The target was the sulfur carrier protein ThiS from a Deltaproteobacteria bacterium.

Target sequence: MTIRVRLNGVERTFEDGTTVAAMLERLGRSPRWAAVERNRQVVPRAEFDRVTLEDGDVLEVVQLVGGG

Starting nanobody, numbered sequentially: QVQLVETGGGSVQAGDSLTLSCAASERIFYIEAEGWYRQVPGKEREPVAALFEKFGKTNYADSVEGRFTISRDNAKNTMYLRMSSLKPEDTAVYYCAAKGRHIFSSNTRYWGQGTQVTVSS

Predicted complex (target, then binder):
Amino acid sequence: MTIRVRLNGVERTFEDGTTVAAMLERLGRSPRWAAVERNRQVVPRAEFDRVTLEDGDVLEVVQLVGGG
Amino acid sequence: QVQLVETGGGSVQAGDSLTLSCAASERIFYIEAEGWYRQVPGKEREPVAALFEKFGKTNYADSVEGRFTISRDNAKNTMYLRMSSLKPEDTAVYYCAAKGRHIFSSNTRYWGQGTQVTVSS
């Protein structure tokens, strides 16, 4: 089952049960060097492995160095 | 355009402290993240410390956690890396970097030229 989220203003799909950490790794992003806000709440880095994405989530991801 | 300039590098002995500074030539508006990288010859540049201003968070590489502190002085438009308990393994060229927006520029990423830090045992 897939879910749809809005990631940095662009629609993306993930499998149900995908964690924030898994999302970042699938996108080729280092979880250690990224910061994430989910539905306008900062996700603590210690919780990246536990917090799962939900259908309709609005996500903002910022990394220290990136193309965009 | 904005230029970042590192200062404060040099040669020190193991156990010493050193503070690096990173000054921007013009203010970067809406800074999302900034930080420090280092590069040992023959290896890839690696992140060392990050300050995620948008979210009020800091992160450090495992190898420097507890020894290095990143901070910013907005009045001086300057970022710092305070390095204590330095080890020979910390020897590298250190680069500062920032991600943010300038009102009249499409460029969102800024790098410094690097400063050498050498730690002798």

All structures and binding outcomes here were computed, not measured.

The first mutant changed the binder's alanine 50 to methionine, in CDR2, where alanine lay against target Trp33 and Leu64. The edit left the modelled complex about as stable as before. Methionine met the same two residues, so its extra bulk apparently added little.

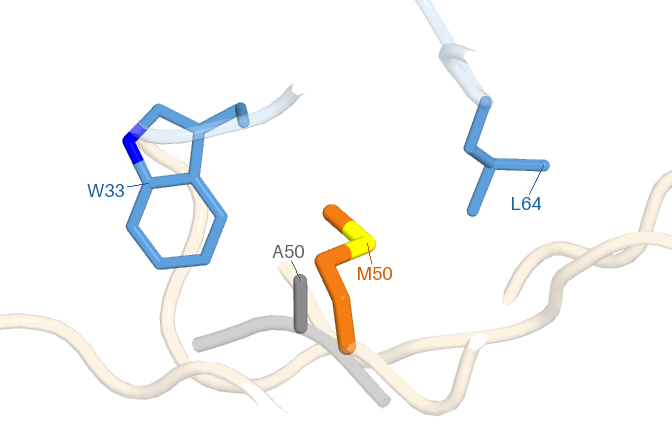
Alanine 50 to methionine beside target Trp33 and Leu64, with the old side chain gray, the new one orange and target residues blue. Only one of the repeated predictions is pictured each time, with dashes for its possible hydrogen bonds; the text goes by what most predictions agree on, which may be fewer bonds.

Next came arginine 109 to serine, at a CDR3 position with no steady target contact. This mutant was expected to bind much as the incumbent, still the starting design, did. Serine rested on target Val65 and binder Lys54 paired with target Glu37, without evident benefit.

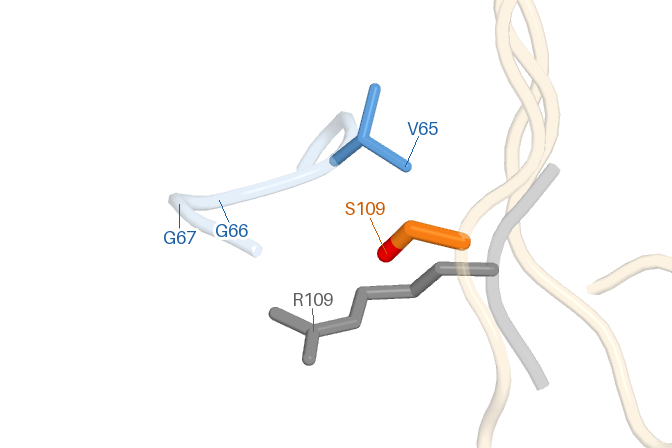
Arginine 109 to serine, with target Val65, Gly66 and Gly67.

Glutamate 34 to glycine, phenylalanine 52 to isoleucine and phenylalanine 55 to tyrosine came together. The CDR1 glutamate had grazed target Leu64; in CDR2, Phe52 had covered target Trp33, Ala34, Ala35 and Val62, and Phe55 target Ala35, Val36, Glu37, Val42 and Val62. Predicted affinity fell. No reliable pose emerged, leaving the cause unresolved.

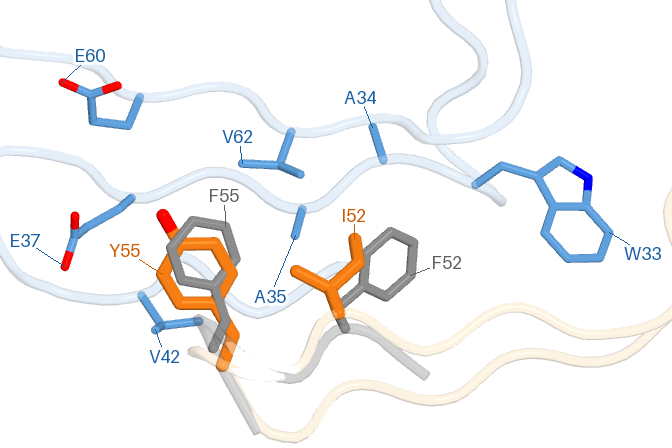
Phenylalanine 52 to isoleucine and phenylalanine 55 to tyrosine, with target Trp33, Ala35, Val42 and Val62.

Another mutant combined glycine 35 to tyrosine, phenylalanine 55 to histidine and arginine 109 to histidine. The glycine had only brushed target Leu64, while Phe55 had occupied its largely nonpolar patch. The computed verdict was impaired binding. The pose was again uncertain; a more polar ring at 55 or crowding at 35 might have contributed.

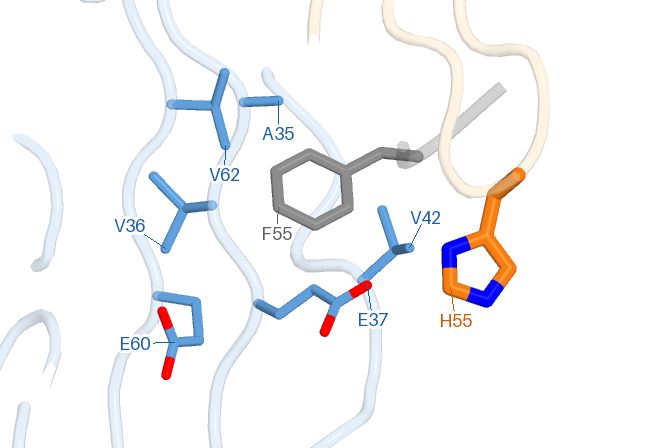
Phenylalanine 55 to histidine, with target Ala35, Glu37, Val42 and Val62.

Phenylalanine 52 to leucine, alone, replaced the ring lying over target Trp33 to Ala35 and Val62. On this prediction, binding would be weaker. The model could not place the binder confidently, suggesting that hydrophobicity alone was insufficient here.

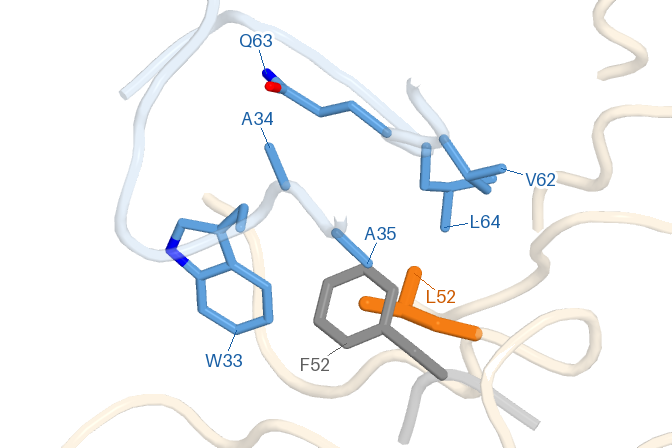
Phenylalanine 52 to leucine, with target Trp33, Ala34, Ala35 and Val62.

Then came glutamate 32 to glutamine, alanine 33 to serine and arginine 109 to aspartate. In CDR1, Glu32 had skimmed target Val62 and Ala33 had pressed on target Leu64. Bearing these edits, the binder kept roughly its predicted strength. Ser33 added a hydrogen bond to the target's Gln63 backbone and Asp109 met target Val65, but Phe52 lost target Trp33, perhaps offsetting the gains.

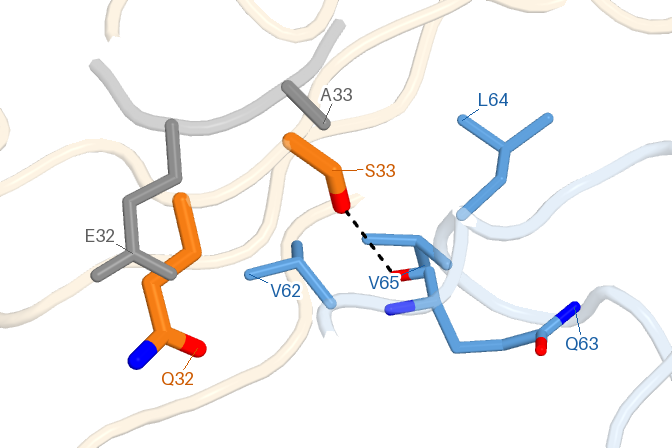
Alanine 33 to serine and glutamate 32 to glutamine, with target Val62, Gln63 and Leu64.

In CDR2, lysine 54 to arginine, threonine 58 to arginine and asparagine 59 to arginine were made together. Lys54 had lightly touched target Glu60 and Val62, Thr58 had no steady partner, and Asn59 had hydrogen-bonded to the target's Arg32 backbone while resting on its Trp33. The edits stabilized the modelled complex, and this became the incumbent. Arg54 formed a salt bridge with target Glu37. Arg59 kept the old contacts, added a bond to the target's Ala34 backbone and lay against its Arg45 despite their like charge. Arg58 made no steady contact, so the other two were the likelier contributors.

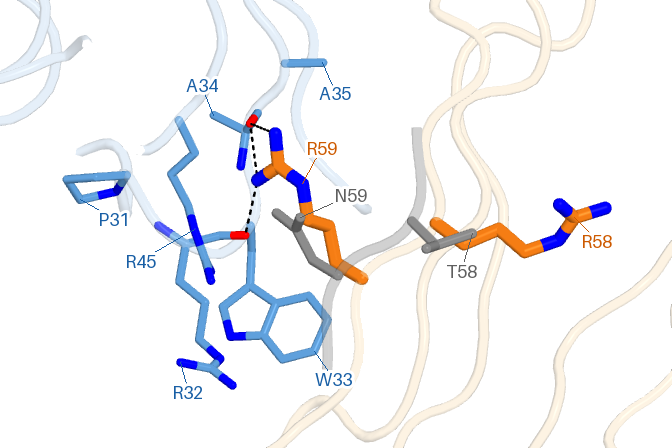
Asparagine 59 to arginine and threonine 58 to arginine, with target Arg32, Trp33, Ala34 and Arg45.

Lysine 57 to valine altered a CDR2 residue that now only grazed target Val42. The mutant was predicted to bind more avidly than the incumbent, and replaced it. Valine scarcely touched Val42 either, but binder Arg59 now packed against target Arg32, and binder Ala61 against target Trp33. A β-branched residue may have steadied the strand, or shedding a charge among arginines may have helped.

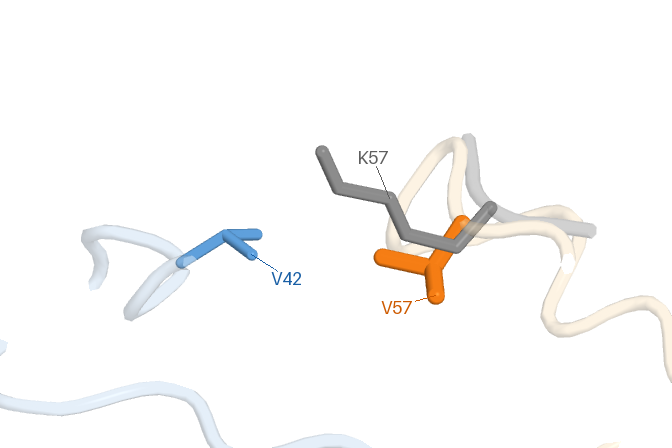
Lysine 57 to valine, with target Val42.

Phenylalanine 55 to leucine was joined by phenylalanine 104 to proline and asparagine 107 to isoleucine. Phe55 still covered its patch around target Val42; neither CDR3 residue had a steady contact. Predicted affinity rose, and all three edits passed into the incumbent. Leu55 retained target Ala35, Glu37 and Val42, and binder Lys99 gained a hydrogen bond to the target's Gln63 backbone. Pro104 and Ile107 stayed clear of the target but might have shaped CDR3; the credit could not be divided.

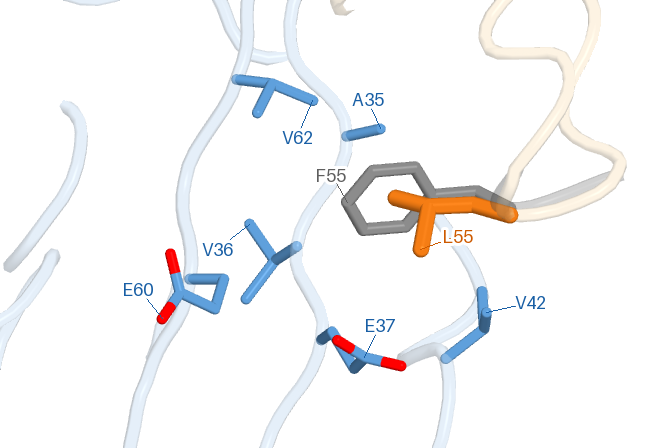
Phenylalanine 55 to leucine, with target Ala35, Glu37, Val42 and Val62.

The next mutant carried glutamate 32 to isoleucine, arginine 54 to asparagine and arginine 109 to serine. Glu32 now rested on target Val62, Arg54 paired with target Glu37, and Arg109 had come to hydrogen-bond with the backbone of target Leu64 and Gly66. The computed verdict was severe impairment. The salt bridge and both bonds vanished, and Ile32 barely reached Val62. Serine 109 had been harmless earlier, but the arginine then had no bonds to lose.

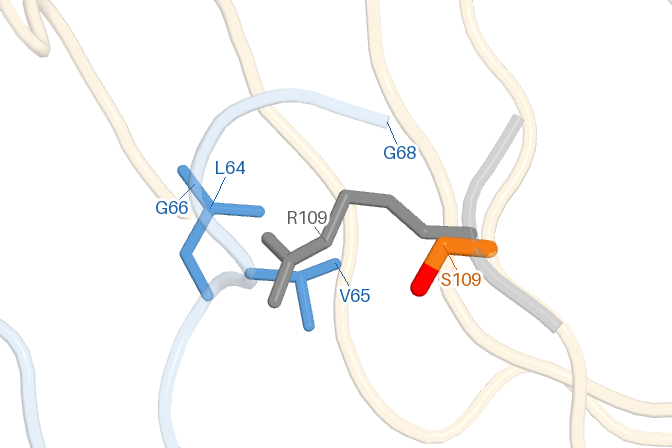
Arginine 109 to serine, with target Leu64, Val65 and Gly66.

Phenylalanine 52 to serine, arginine 54 to proline and arginine 59 to tyrosine followed. Phe52 had lain on target Ala34, Ala35, Val62 and Gln63, while the arginines held target Glu37 and the backbone of target Arg32 and Ala34. On this prediction, binding would be far weaker. Tyr59 packed broadly and kept the Ala34 bond, but lost the one to Arg32. Ser52 and Pro54 hardly touched the target, and the lost ring and salt bridge probably outweighed any gain.

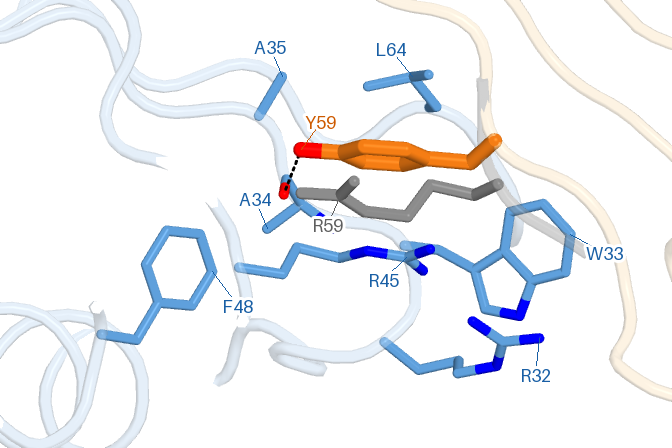
Arginine 59 to tyrosine, with target Arg32, Trp33, Ala34 and Arg45.

Phenylalanine 52 to leucine was retried alone, now with the ring spanning target Ala34, Ala35, Val62 and Gln63. Bearing leucine, the binder bound less strongly in the model. Leu52 missed Ala34, and nearby Leu55 slipped off target Val42, suggesting that the ring both filled space and supported its neighbour.

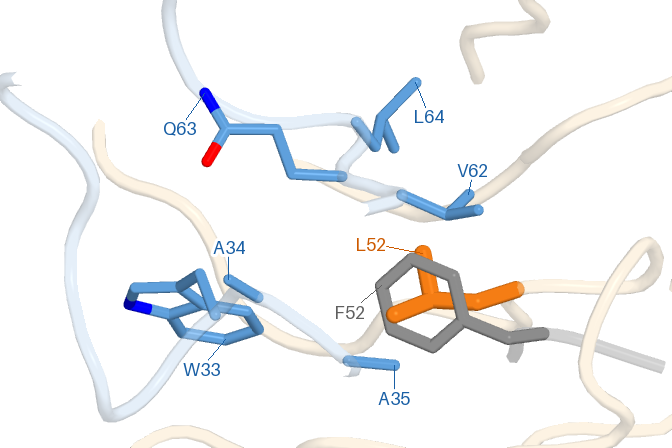
Phenylalanine 52 to leucine, with target Ala34, Ala35, Val62 and Gln63.

Valine 57 to glutamine came with arginine 59 to asparagine and arginine 109 to threonine. Val57 had rested on target Ala35, and both arginines had bonded to the target's backbone. The edits greatly destabilized the modelled complex. Gln57 took over the bond to target Ala34, but Asn59 kept only target Arg32 and Trp33, and Thr109 merely grazed target Leu64. The shorter side chains apparently lacked arginine's reach.

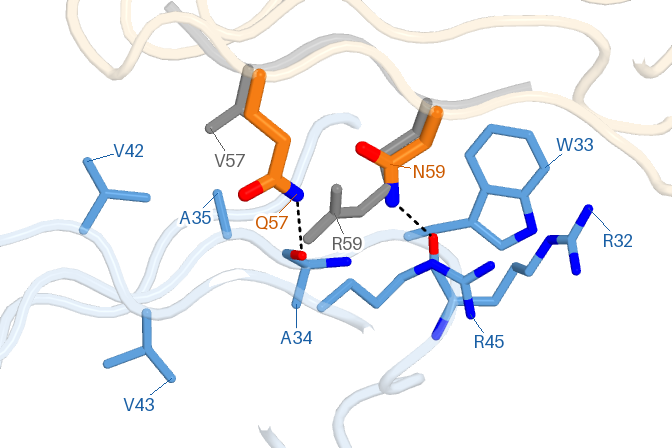
Arginine 59 to asparagine and valine 57 to glutamine, with target Arg32, Trp33, Ala34 and Arg45.

Glutamate 32 to isoleucine was then made alone, where glutamate leaned on target Val62. This mutant was expected to bind about as well as the incumbent. Isoleucine made the same contact, so charge seemed unimportant here, and the earlier loss involving this edit more likely arose at 54 or 109.

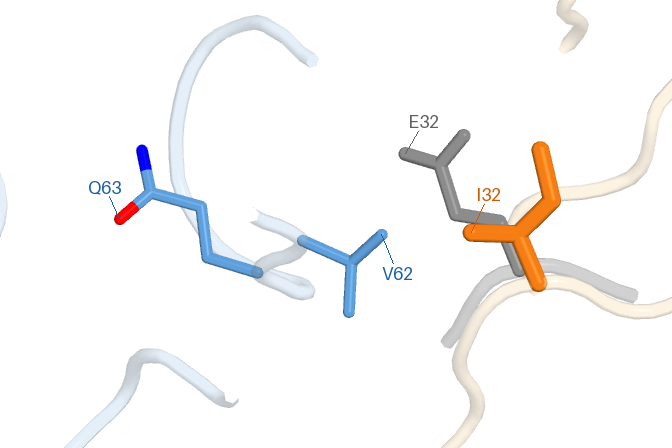
Glutamate 32 to isoleucine, with target Val62 and Gln63.

Another mutant combined phenylalanine 52 to leucine, alanine 97 to valine and arginine 109 to isoleucine. Phe52 and Arg109 held their usual contacts, while Ala97 in CDR3 just brushed target Leu64. Predicted affinity fell sharply. Val97 met target Leu64 and Ile109 target Val65, but the backbone bonds disappeared, Leu52 again missed target Ala34, and Arg54 switched from target Glu37 to Glu60. Nonpolar contact seemed a poor exchange for those bonds.

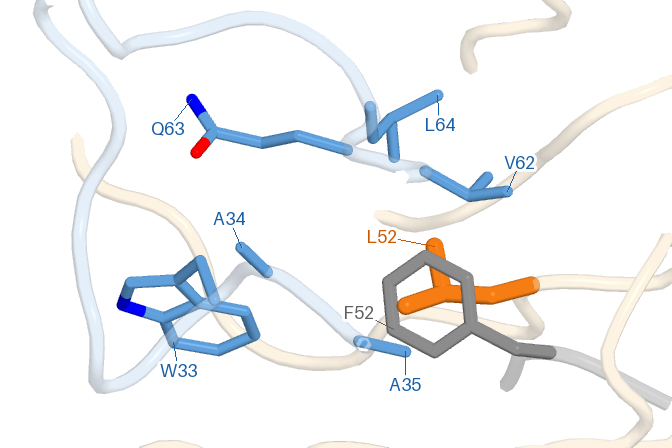
Phenylalanine 52 to leucine, with target Ala34, Ala35, Val62 and Leu64.

Alanine 50 to isoleucine, phenylalanine 52 to tyrosine and alanine 97 to tryptophan enlarged residues touching target Trp33, the Ala34 to Gln63 patch described above, and Leu64, respectively. The computed verdict was heavy impairment. Ile50 and Trp97 packed against Leu64 and Tyr52 bonded to the Trp33 backbone, yet binder Leu55 lost target Ala35 and Val42, and Arg109 lost target Gly66. The combined bulk may have shifted the partners out of register.

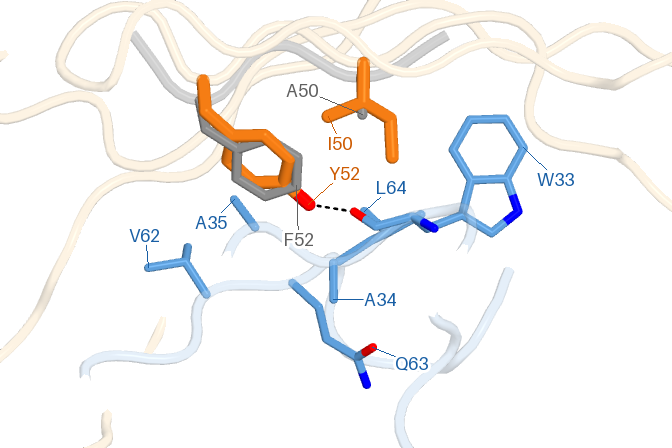
Phenylalanine 52 to tyrosine and alanine 50 to isoleucine, with target Trp33, Ala35, Val62 and Leu64.

Leucine 55 to isoleucine reshaped the side chain lying on target Ala35, Glu37 and Val42. On this prediction, binding would be weaker. Isoleucine kept only Glu37, probably because branching nearer the backbone shortened its reach to the nonpolar pair.

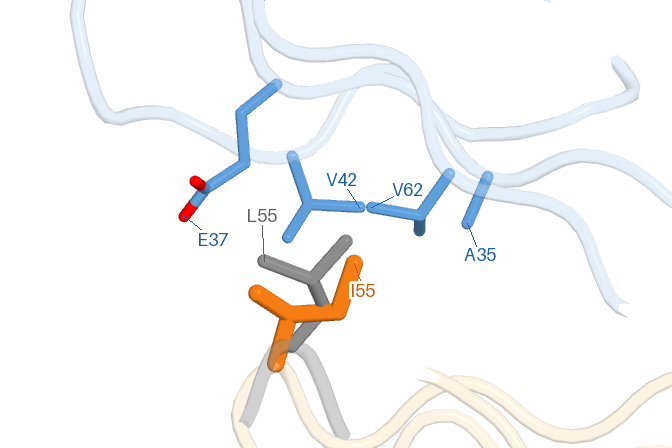
Leucine 55 to isoleucine, with target Ala35, Glu37 and Val42.

The best design was therefore the incumbent carrying Arg54, Leu55, Val57, Arg58, Arg59, Pro104 and Ile107, confidently modelled and predicted to bind far better than the start.

Final sequence: QVQLVETGGGSVQAGDSLTLSCAASERIFYIEAEGWYRQVPGKEREPVAALFERLGVRRYADSVEGRFTISRDNAKNTMYLRMSSLKPEDTAVYYCAAKGRHIPSSITRYWGQGTQVTVSS

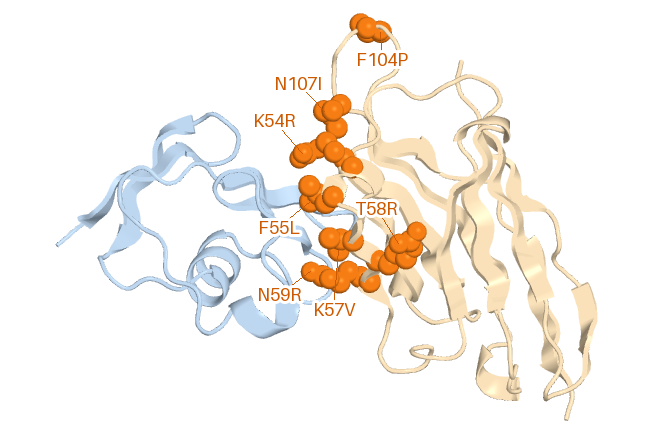
The final complex, with the target pale blue, the binder pale orange and side chains differing from the start as orange spheres.

For this target, the predictions favored a CDR2 fitted closely to the strands bearing target Ala34, Ala35 and Val62: phenylalanine at 52, leucine rather than isoleucine at 55, and valine rather than lysine at 57. They favored long hydrogen-bond donors around that core, with Arg54 reaching target Glu37, Arg59 the backbone of target Arg32 and Ala34, and Lys99 and Arg109 the backbone of the target's tail, though these were never edited singly in the final setting. The framework also contributed, with Tyr37 and Pro47 against target Leu64 and Trp33, and Tyr60 and Asp62 holding target Arg32. Binder position 32 was tolerant. The predictions argued against shrinking Phe52, trading the contacting arginines for shorter residues, or adding bulk at 50, 52 and 97 together.